Biochemist: The target is a bacterial 5-hydroxyisourate hydrolase. Its site consists of several strands and neighbouring loops, and the binder is a 64-residue miniprotein.

Target: MSLQNEAAGRLTTHVLDTASGKPAAKLRIDLFRIDGDRLMPLHSTRTNEDGRCNKPLLTGADMRSGAYELRFHVGEYFASEPVTGQTPFLDVVPVRFGIDDEKVHYHVPLLVAPFGYSTYRGS

Starting binder: QNYFSGSFRLKNGNAPFYFYVPDEDLPKDVRGLKKLARIVDDPDEREVIEALIRIFEERIRQLQ

This is the structural model for those sequences.
């Protein structure tokens, strides 16, 4: 890996299930770039057994400044568990954020339960 | 019934932390957060989890 790749930042996430106290495995995540009022799809992936993505969501040349939105498909994730009711209260949790410094690591995790969530920007 | 929401900053972080959780779910979310605190290896993530536990437990006391 060249020094140019090591100089670029990256976008990562980590999804933790506060209802079960475990990482949220196999949870679908969609990443979009925001262009005015348009959502431009960039990537779709699923978390691994540790609740992380096997590759950064953005890395290398793809790590560009701008506005972004992560969509966490938590309703699909919790549907694999014994819950009552058919319509999930939280189906998709959107987290909109900006990347300003392309050389910095942006970590945008989600702690989530069927009726609530917490998010922050780490590094 | 009612949602508990708010923000705080990590001691060494500039970015705010946001949470949004029903009051009625706080006790079970605290139990889940305590399990997560035992398995998470990243010290920054553990700091957030432990801060949430303290904030949620204080809210539970206020509601009693």
């Amino acid at each position: 890996m060249s020094l140019q790749n090591e100089a670029a930042g990256r976008l990562t996430t980590h999804v933790l299930d506060t209802a079960s106290g475990k990482p949220a495995a196999k949870l679908r995540i969609d990443l979009f770039r925001i262009d005015g009022d348009r959502l431009m799809p960039l990537h779709s992936t699923r978390t691994n057994e540790d609740g992380r993505c096997n590759k950064p969501l953005l890395t290398g040349a793809d790590m560009r400044s701008g506005a972004y939105e992560l969509r966490f498909h938590v309703g699909e994730y919790f549907a694999s568990e014994p819950v009552t009711g058919q319509t999930p209260f939280l189906d998709v949790v959107p987290v909109r954020f900006g990347i300003d410094d392309e050389k910095v690591h942006y970590h945008v995790p989600l702690l989530v339960a069927p009726f609530g969530y917490s998010t922050y920007r780490g590094s | 019934q009612n949602y508990f929401s708010g923000s705080f900053r990590l001691k060494n972080g500039n970015a705010p932390f946001y949470f949004y959780v029903p009051d009625e779910d706080l006790p079970k979310d605290v139990r889940g957060l305590k399990k997560l605190a035992r398995i998470v290896d990243d010290p920054d993530e553990r700091e957030v989890i432990e801060a949430l536990i303290r904030i949620f437990e204080e809210r539970i006391r206020q509601l009693q």

Structural biologist: All structures and outcomes here are computed, with no experimental confirmation. The binder's second strand pairs with the target strand carrying Tyr117 and Tyr120, while its two helices cover adjoining surface.

Biochemist: In the first helix, binder Gly32 grazes target Thr18 and Gly21. Would you expect p.Gly32Asn to help engagement?

Structural biologist: No, it is predicted to hinder it. Asn32 hydrogen-bonds to the backbone of target Thr18 and Ala19, but binder Phe17 and Phe19 lose some strand packing, which may outweigh the gain.

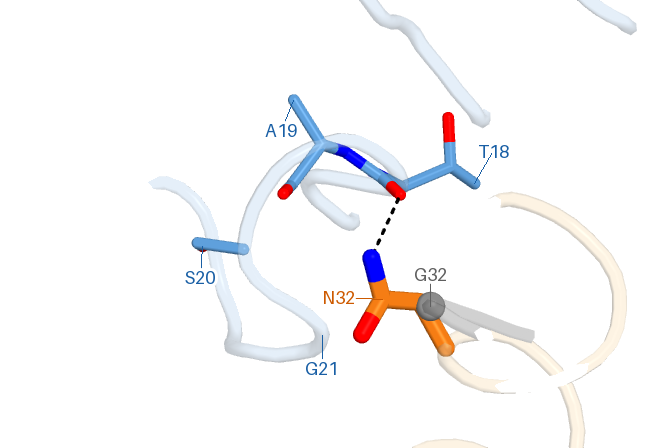
p.Gly32Asn, with the old residue gray, the new one orange, and target Thr18 through Gly21 blue. In every panel, a dashed line is a polar contact in that particular model; the text goes by what most predictions agree on, which may be fewer bonds.

Biochemist: Binder Asn12, in a loop, and Asp44, in the second helix, have no steady target contact. What does p.Asn12Val/p.Asp44Glu do to affinity?

Structural biologist: It raises predicted affinity, so this becomes the parent sequence, the one subsequent trials build on. Glu44 reaches target Gly122 and hydrogen-bonds to the Ser123 backbone. Val12 stays uninvolved, so the longer acid is the likelier cause, though it isn't isolated.

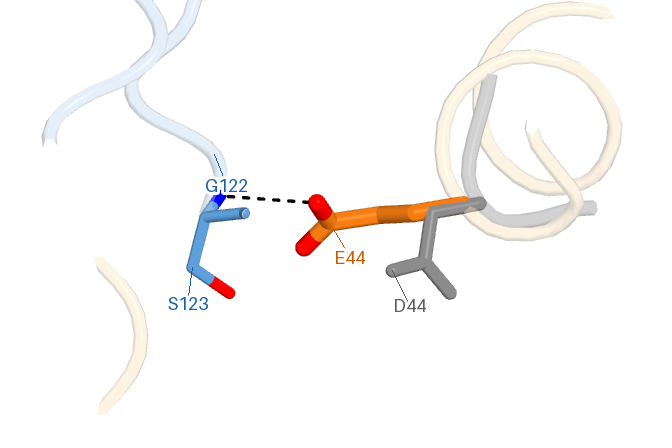
p.Asp44Glu beside target Gly122 and Ser123.

Biochemist: Binder Leu33 rests on target Thr18, while binder Asp25 and Phe56 brush target Phe115 and Ser118, respectively. Does p.Asp25Thr/p.Leu33Pro/p.Phe56Tyr make it stickier?

Structural biologist: No, far less sticky in the prediction. Thr25 meets target Phe115 and Pro33 keeps its contact, but Tyr56 disengages, and binder Tyr3 and Tyr18 lose hydrogen bonds to the target. Proline may distort the first helix.

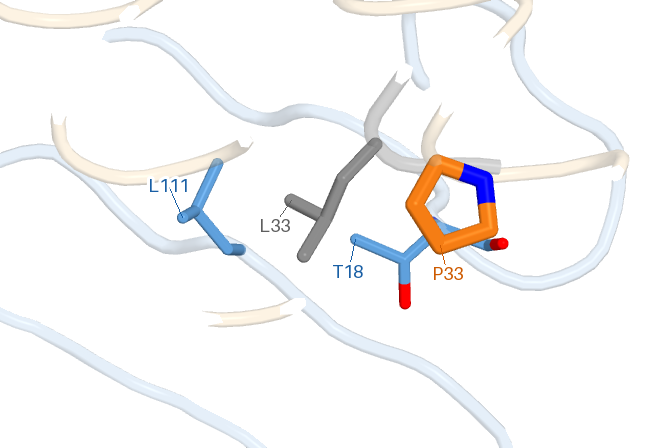
p.Leu33Pro with target Thr18 and Leu111.

Biochemist: Binder Tyr18 pairs backbones with target Thr119, and binder Leu36 nestles among target Leu16, Thr18, Gly21 and Lys22. How would you categorise p.Tyr18His/p.Leu36Ala?

Structural biologist: Strongly affinity-reducing, as modelled. His18 preserves the pairing, but Ala36 reaches only target Gly21. A methyl group probably cannot fill the space leucine covers.

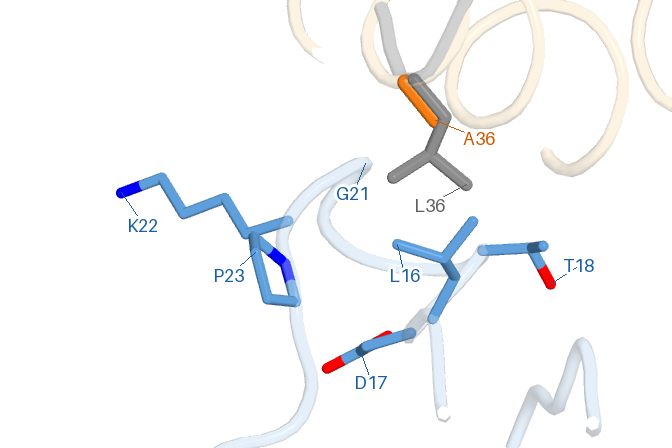
p.Leu36Ala with target Leu16, Thr18, Gly21 and Lys22.

Biochemist: Binder Tyr3, in the first strand, touches target Phe89 and hydrogen-bonds to the Phe115 backbone; binder Glu44 holds the target's tail. Does p.Tyr3Phe/p.Glu44Asp grip more tightly?

Structural biologist: Seemingly not; the predicted grip loosens greatly. Phe3 has no steady contact, Asp44 only skims the tail, and the binder shifts, losing its strand pairing. Either substitution could be responsible.

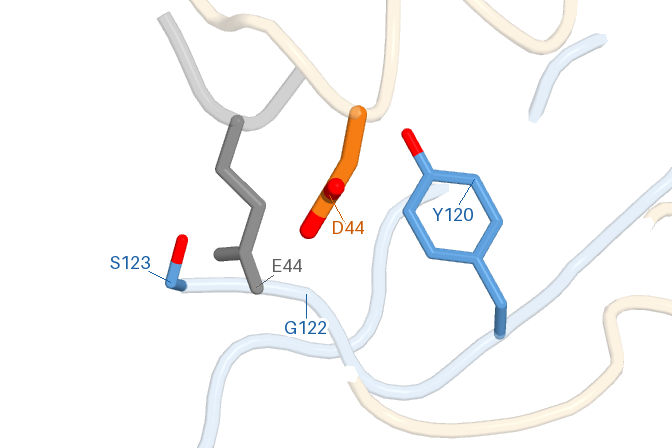
p.Glu44Asp with target Tyr120, Gly122 and Ser123.

Biochemist: Binder Ala15 lies against target Arg121, and binder Lys28 grazes target Thr18. Should changing them alongside Tyr3, in p.Tyr3Phe/p.Ala15Arg/p.Lys28Glu, help engagement?

Structural biologist: No, it is expected to hinder it severely. Phe3 again loses contact, Glu28 remains peripheral, and the pose moves, unpairing the strands. Arg15 sits near target Arg121, so charge repulsion plausibly contributes.

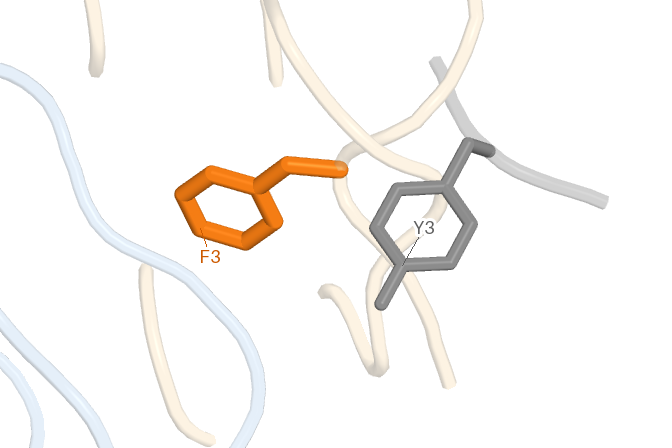
p.Tyr3Phe, with the old binder laid onto the new pose and no target residue near enough to draw.

Biochemist: Binder Phe17 covers target Ser118 through Tyr120, binder Leu33 meets target Thr18, and binder Leu52 brushes target Leu111 and Ser118. What does p.Phe17Tyr/p.Leu33Ser/p.Leu52Thr do to affinity?

Structural biologist: It lowers computed affinity. Tyr17 hydrogen-bonds to target Ser118, but Ser33 hardly reaches the target and Thr52 has no stable contact. The added polarity may not repay the lost hydrophobic packing.

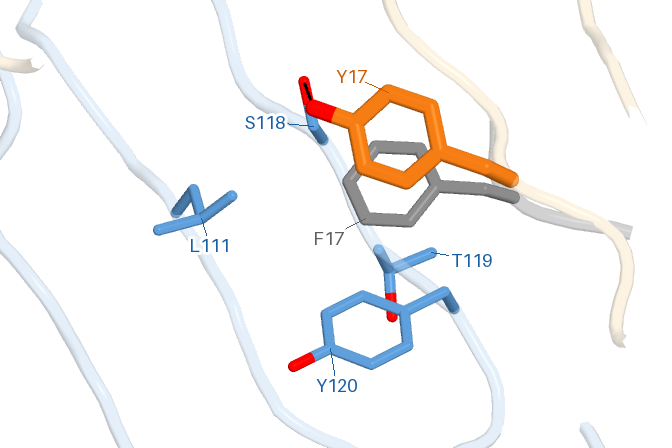
p.Phe17Tyr with target Leu111, Ser118, Thr119 and Tyr120.

Biochemist: Binder Leu33 and Leu36 share the patch around target Thr18. Does p.Leu33Tyr/p.Leu36Ser make the binder stickier?

Structural biologist: No, it is predicted to be much less sticky. No reliable pose emerges, so contacts cannot explain it, although this is another large loss involving a smaller residue at binder position 36.

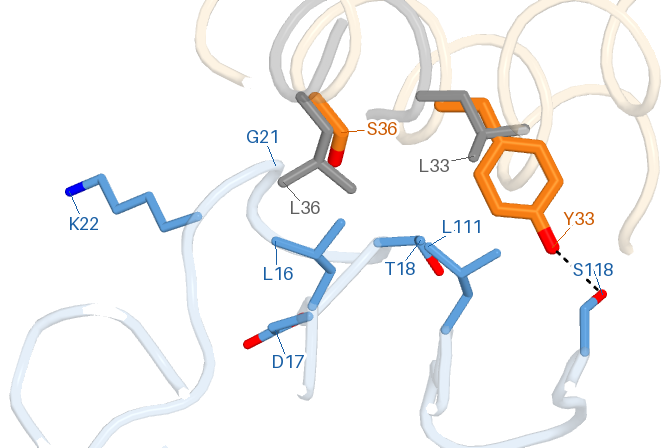
p.Leu33Tyr/p.Leu36Ser with target Leu16, Thr18, Gly21 and Leu111.

Biochemist: In the first helix, binder Asp25 skims target Phe115, and binder Asp29 skims target Thr18 and Ala113. Binder Phe17 lies along the paired strand. Where would you place p.Phe17Val/p.Asp25Lys/p.Asp29Tyr?

Structural biologist: Predicted affinity-enhancing, and all three enter the parent sequence. Tyr29 fits against target Thr18, Ala113, Phe115 and Tyr117, hydrogen-bonding to Ser118 and the backbones of Leu111 and Ser118. Lys25 leans on target Phe115, Val17 retains target Tyr120, and binder Pro16 extends the pairing to target Arg121. Tyrosine's ring and hydroxyl seem well matched to this partly polar pocket, but the credit may be shared.

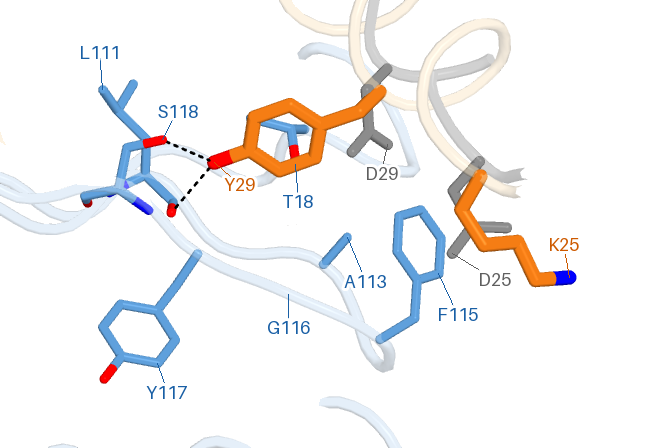
p.Asp25Lys/p.Asp29Tyr with target Thr18, Leu111, Ala113, Phe115, Tyr117 and Ser118.

Biochemist: So binder Val17 touches target Tyr120, binder Tyr29 fills that pocket, and binder Gly32 grazes the target's Thr18 loop. Does p.Val17Leu/p.Tyr29Asn/p.Gly32Thr hold on more tightly?

Structural biologist: Seemingly not; its modelled grip is far looser. Asn29 and Thr32 both hydrogen-bond to the backbone of target Thr18, but Leu17 disengages and the pairing shortens. Losing most of the pocket contacts probably matters.

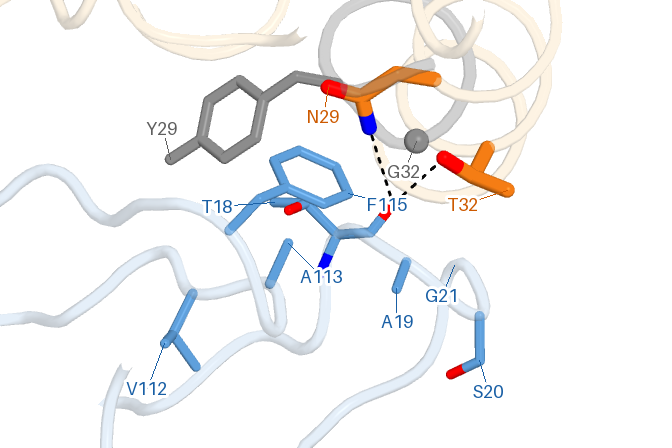
p.Tyr29Asn/p.Gly32Thr with target Thr18, Ala19, Ser20 and Phe115.

Biochemist: Binder Ser5 has no steady partner, whereas Val17 and Tyr29 have the contacts just described. Would p.Ser5Ala/p.Val17Phe/p.Tyr29Glu help engagement?

Structural biologist: No, predicted engagement suffers badly. Ala5 stays uninvolved and Phe17 touches more target surface than valine, but Glu29 holds only target Thr18. The vacated pocket is again a likely cause, along with lost pairing at binder Pro16.

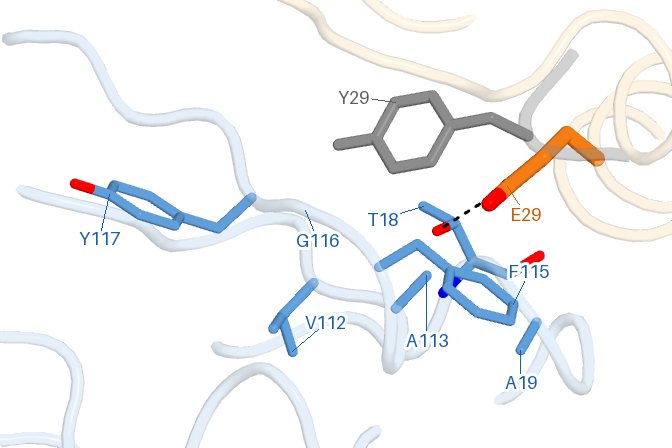
p.Tyr29Glu with target Thr18, Ala113, Phe115 and Tyr117.

Biochemist: Binder Tyr20 both pairs backbones with target Tyr117 and lies against it. How does p.Tyr20Arg affect affinity?

Structural biologist: It sharply lowers predicted affinity. Arg20 keeps the backbone bond but loses the packing, and binder Pro16 and Tyr18 lose contacts too. The ring appears to help seat the whole strand.

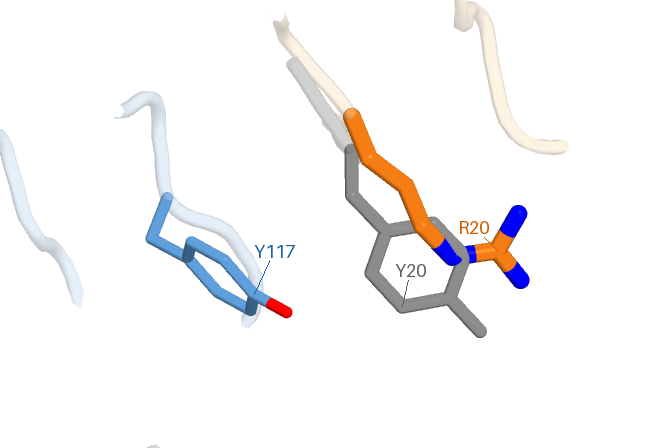
p.Tyr20Arg beside target Tyr117.

Biochemist: Binder Val40, in a loop, touches target Leu16; binder Val48, in the second helix, touches target Tyr120. Is p.Val40Phe/p.Val48Met stickier?

Structural biologist: No, far less sticky by prediction. Phe40 adds target His14 and Pro23, and Met48 adds target Leu111, Ser118 and Thr119, yet binder Glu44 releases the tail. The extra bulk may displace the second helix.

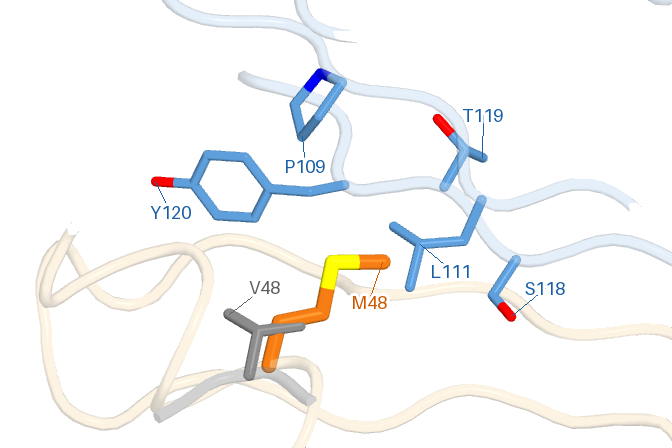
p.Val48Met with target Leu111, Ser118, Thr119 and Tyr120.

Biochemist: In the current parent sequence, binder Tyr3 touches target Phe89 without its earlier hydrogen bond. How would you categorise p.Tyr3Phe alone?

Structural biologist: Affinity-enhancing in the prediction, and it is carried forward. Phe3 keeps the same partner, so contacts don't explain the gain; shedding an unused hydroxyl might. The earlier losses involving this substitution may reflect its companions or the older parent sequence.

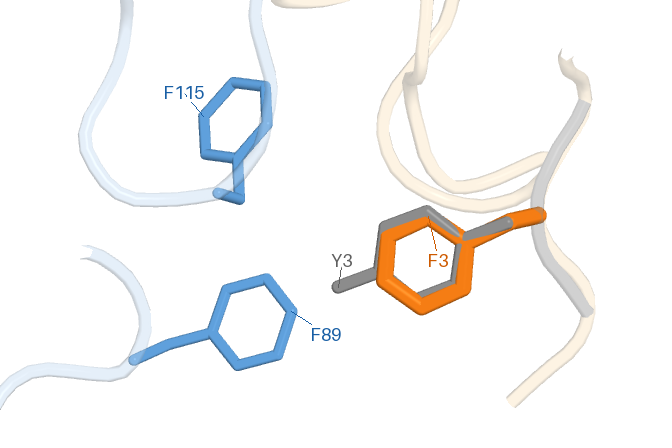
p.Tyr3Phe with target Phe89 and Phe115.

Biochemist: Binder Leu33 rests on target Thr18, and binder Phe56, in the second helix, brushes target Ser118. Does p.Leu33Val/p.Phe56Tyr hold more tightly?

Structural biologist: Seemingly not; the computed grip weakens greatly. Val33 keeps its contact and Tyr56 hydrogen-bonds to target Ser118, but binder Pro16 and Ile49 leave target Arg121 and Leu111. The new hydroxyl may disturb its surroundings, or valine may suit the helix poorly.

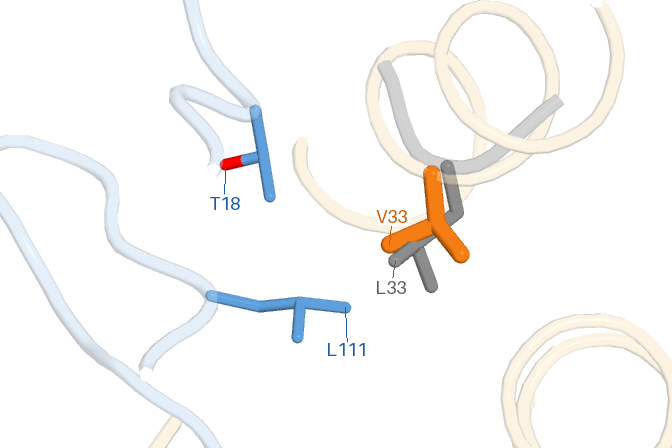
p.Leu33Val with target Thr18 and Leu111.

Biochemist: Binder Lys25 leans on target Phe115, and binder Glu44 holds target Gly122 and Ser123. What does p.Lys25His/p.Glu44Asp do to affinity?

Structural biologist: It lowers modelled affinity steeply. His25 still meets target Phe115, but Asp44 loses the tail and binder Pro16 loses target Arg121. Aspartate seems too short, consistent with the other trials at this position.

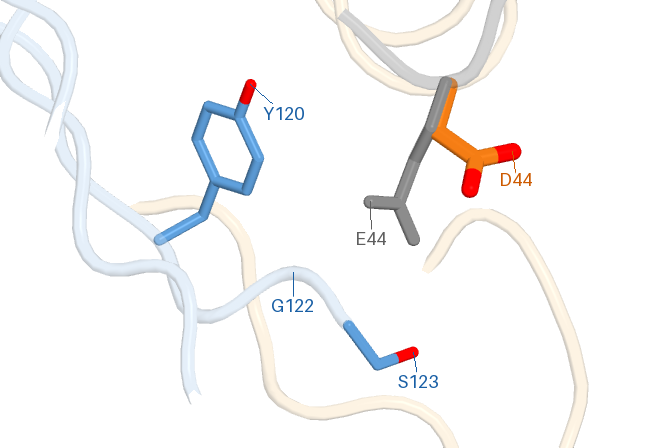
p.Glu44Asp with target Tyr120, Gly122 and Ser123.

Biochemist: Which design comes out best overall?

Structural biologist: The one carrying p.Tyr3Phe/p.Asn12Val/p.Phe17Val/p.Asp25Lys/p.Asp29Tyr/p.Asp44Glu. It is predicted to bind far better than the start, with a confidently modelled interface.

Final binder: QNFFSGSFRLKVGNAPVYFYVPDEKLPKYVRGLKKLARIVDDPEEREVIEALIRIFEERIRQLQ

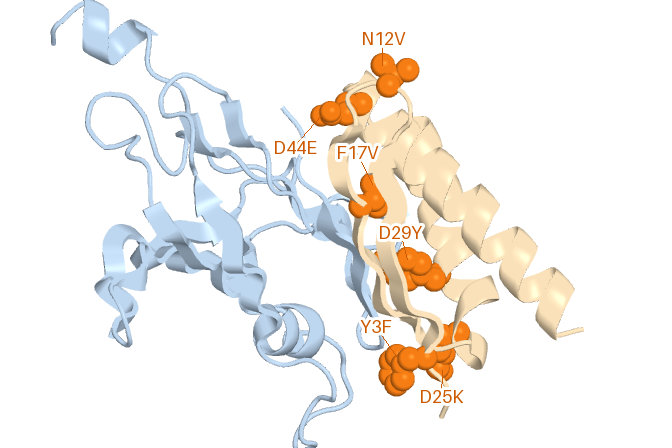
The final complex, with the target pale blue, the binder pale orange and side chains that differ from the start as orange spheres.

Biochemist: What does this target want from a binder?

Structural biologist: The predictions favor a strand whose Pro16, Tyr18 and Tyr20 pair with target Arg121, Thr119 and Tyr117, with a ring at binder position 20 and compact valine at 17. In the binder's first helix, they favor Tyr29 in the pocket by target Ala113 and Ser118, and leucines at 33 and 36 over target Thr18. Binder Phe3 and Lys25 cover target Phe89 and Phe115. In the second helix, Glu44 supplies the length to reach the target's tail. Binder Glu45, never varied, hydrogen-bonds to target His14 and His107 and forms a salt bridge with target Arg52.

They disfavor arginine at binder position 20 and asparagine at 32. Judging only from combined substitutions, they also disfavor shorter side chains at 29, 36 and 44, replacing Leu33, extra bulk at 40 and 48, tyrosine at 56, and positive charge beside target Arg121. A new local contact tends not to pay when the strand pairing or the hold on the tail is lost with it.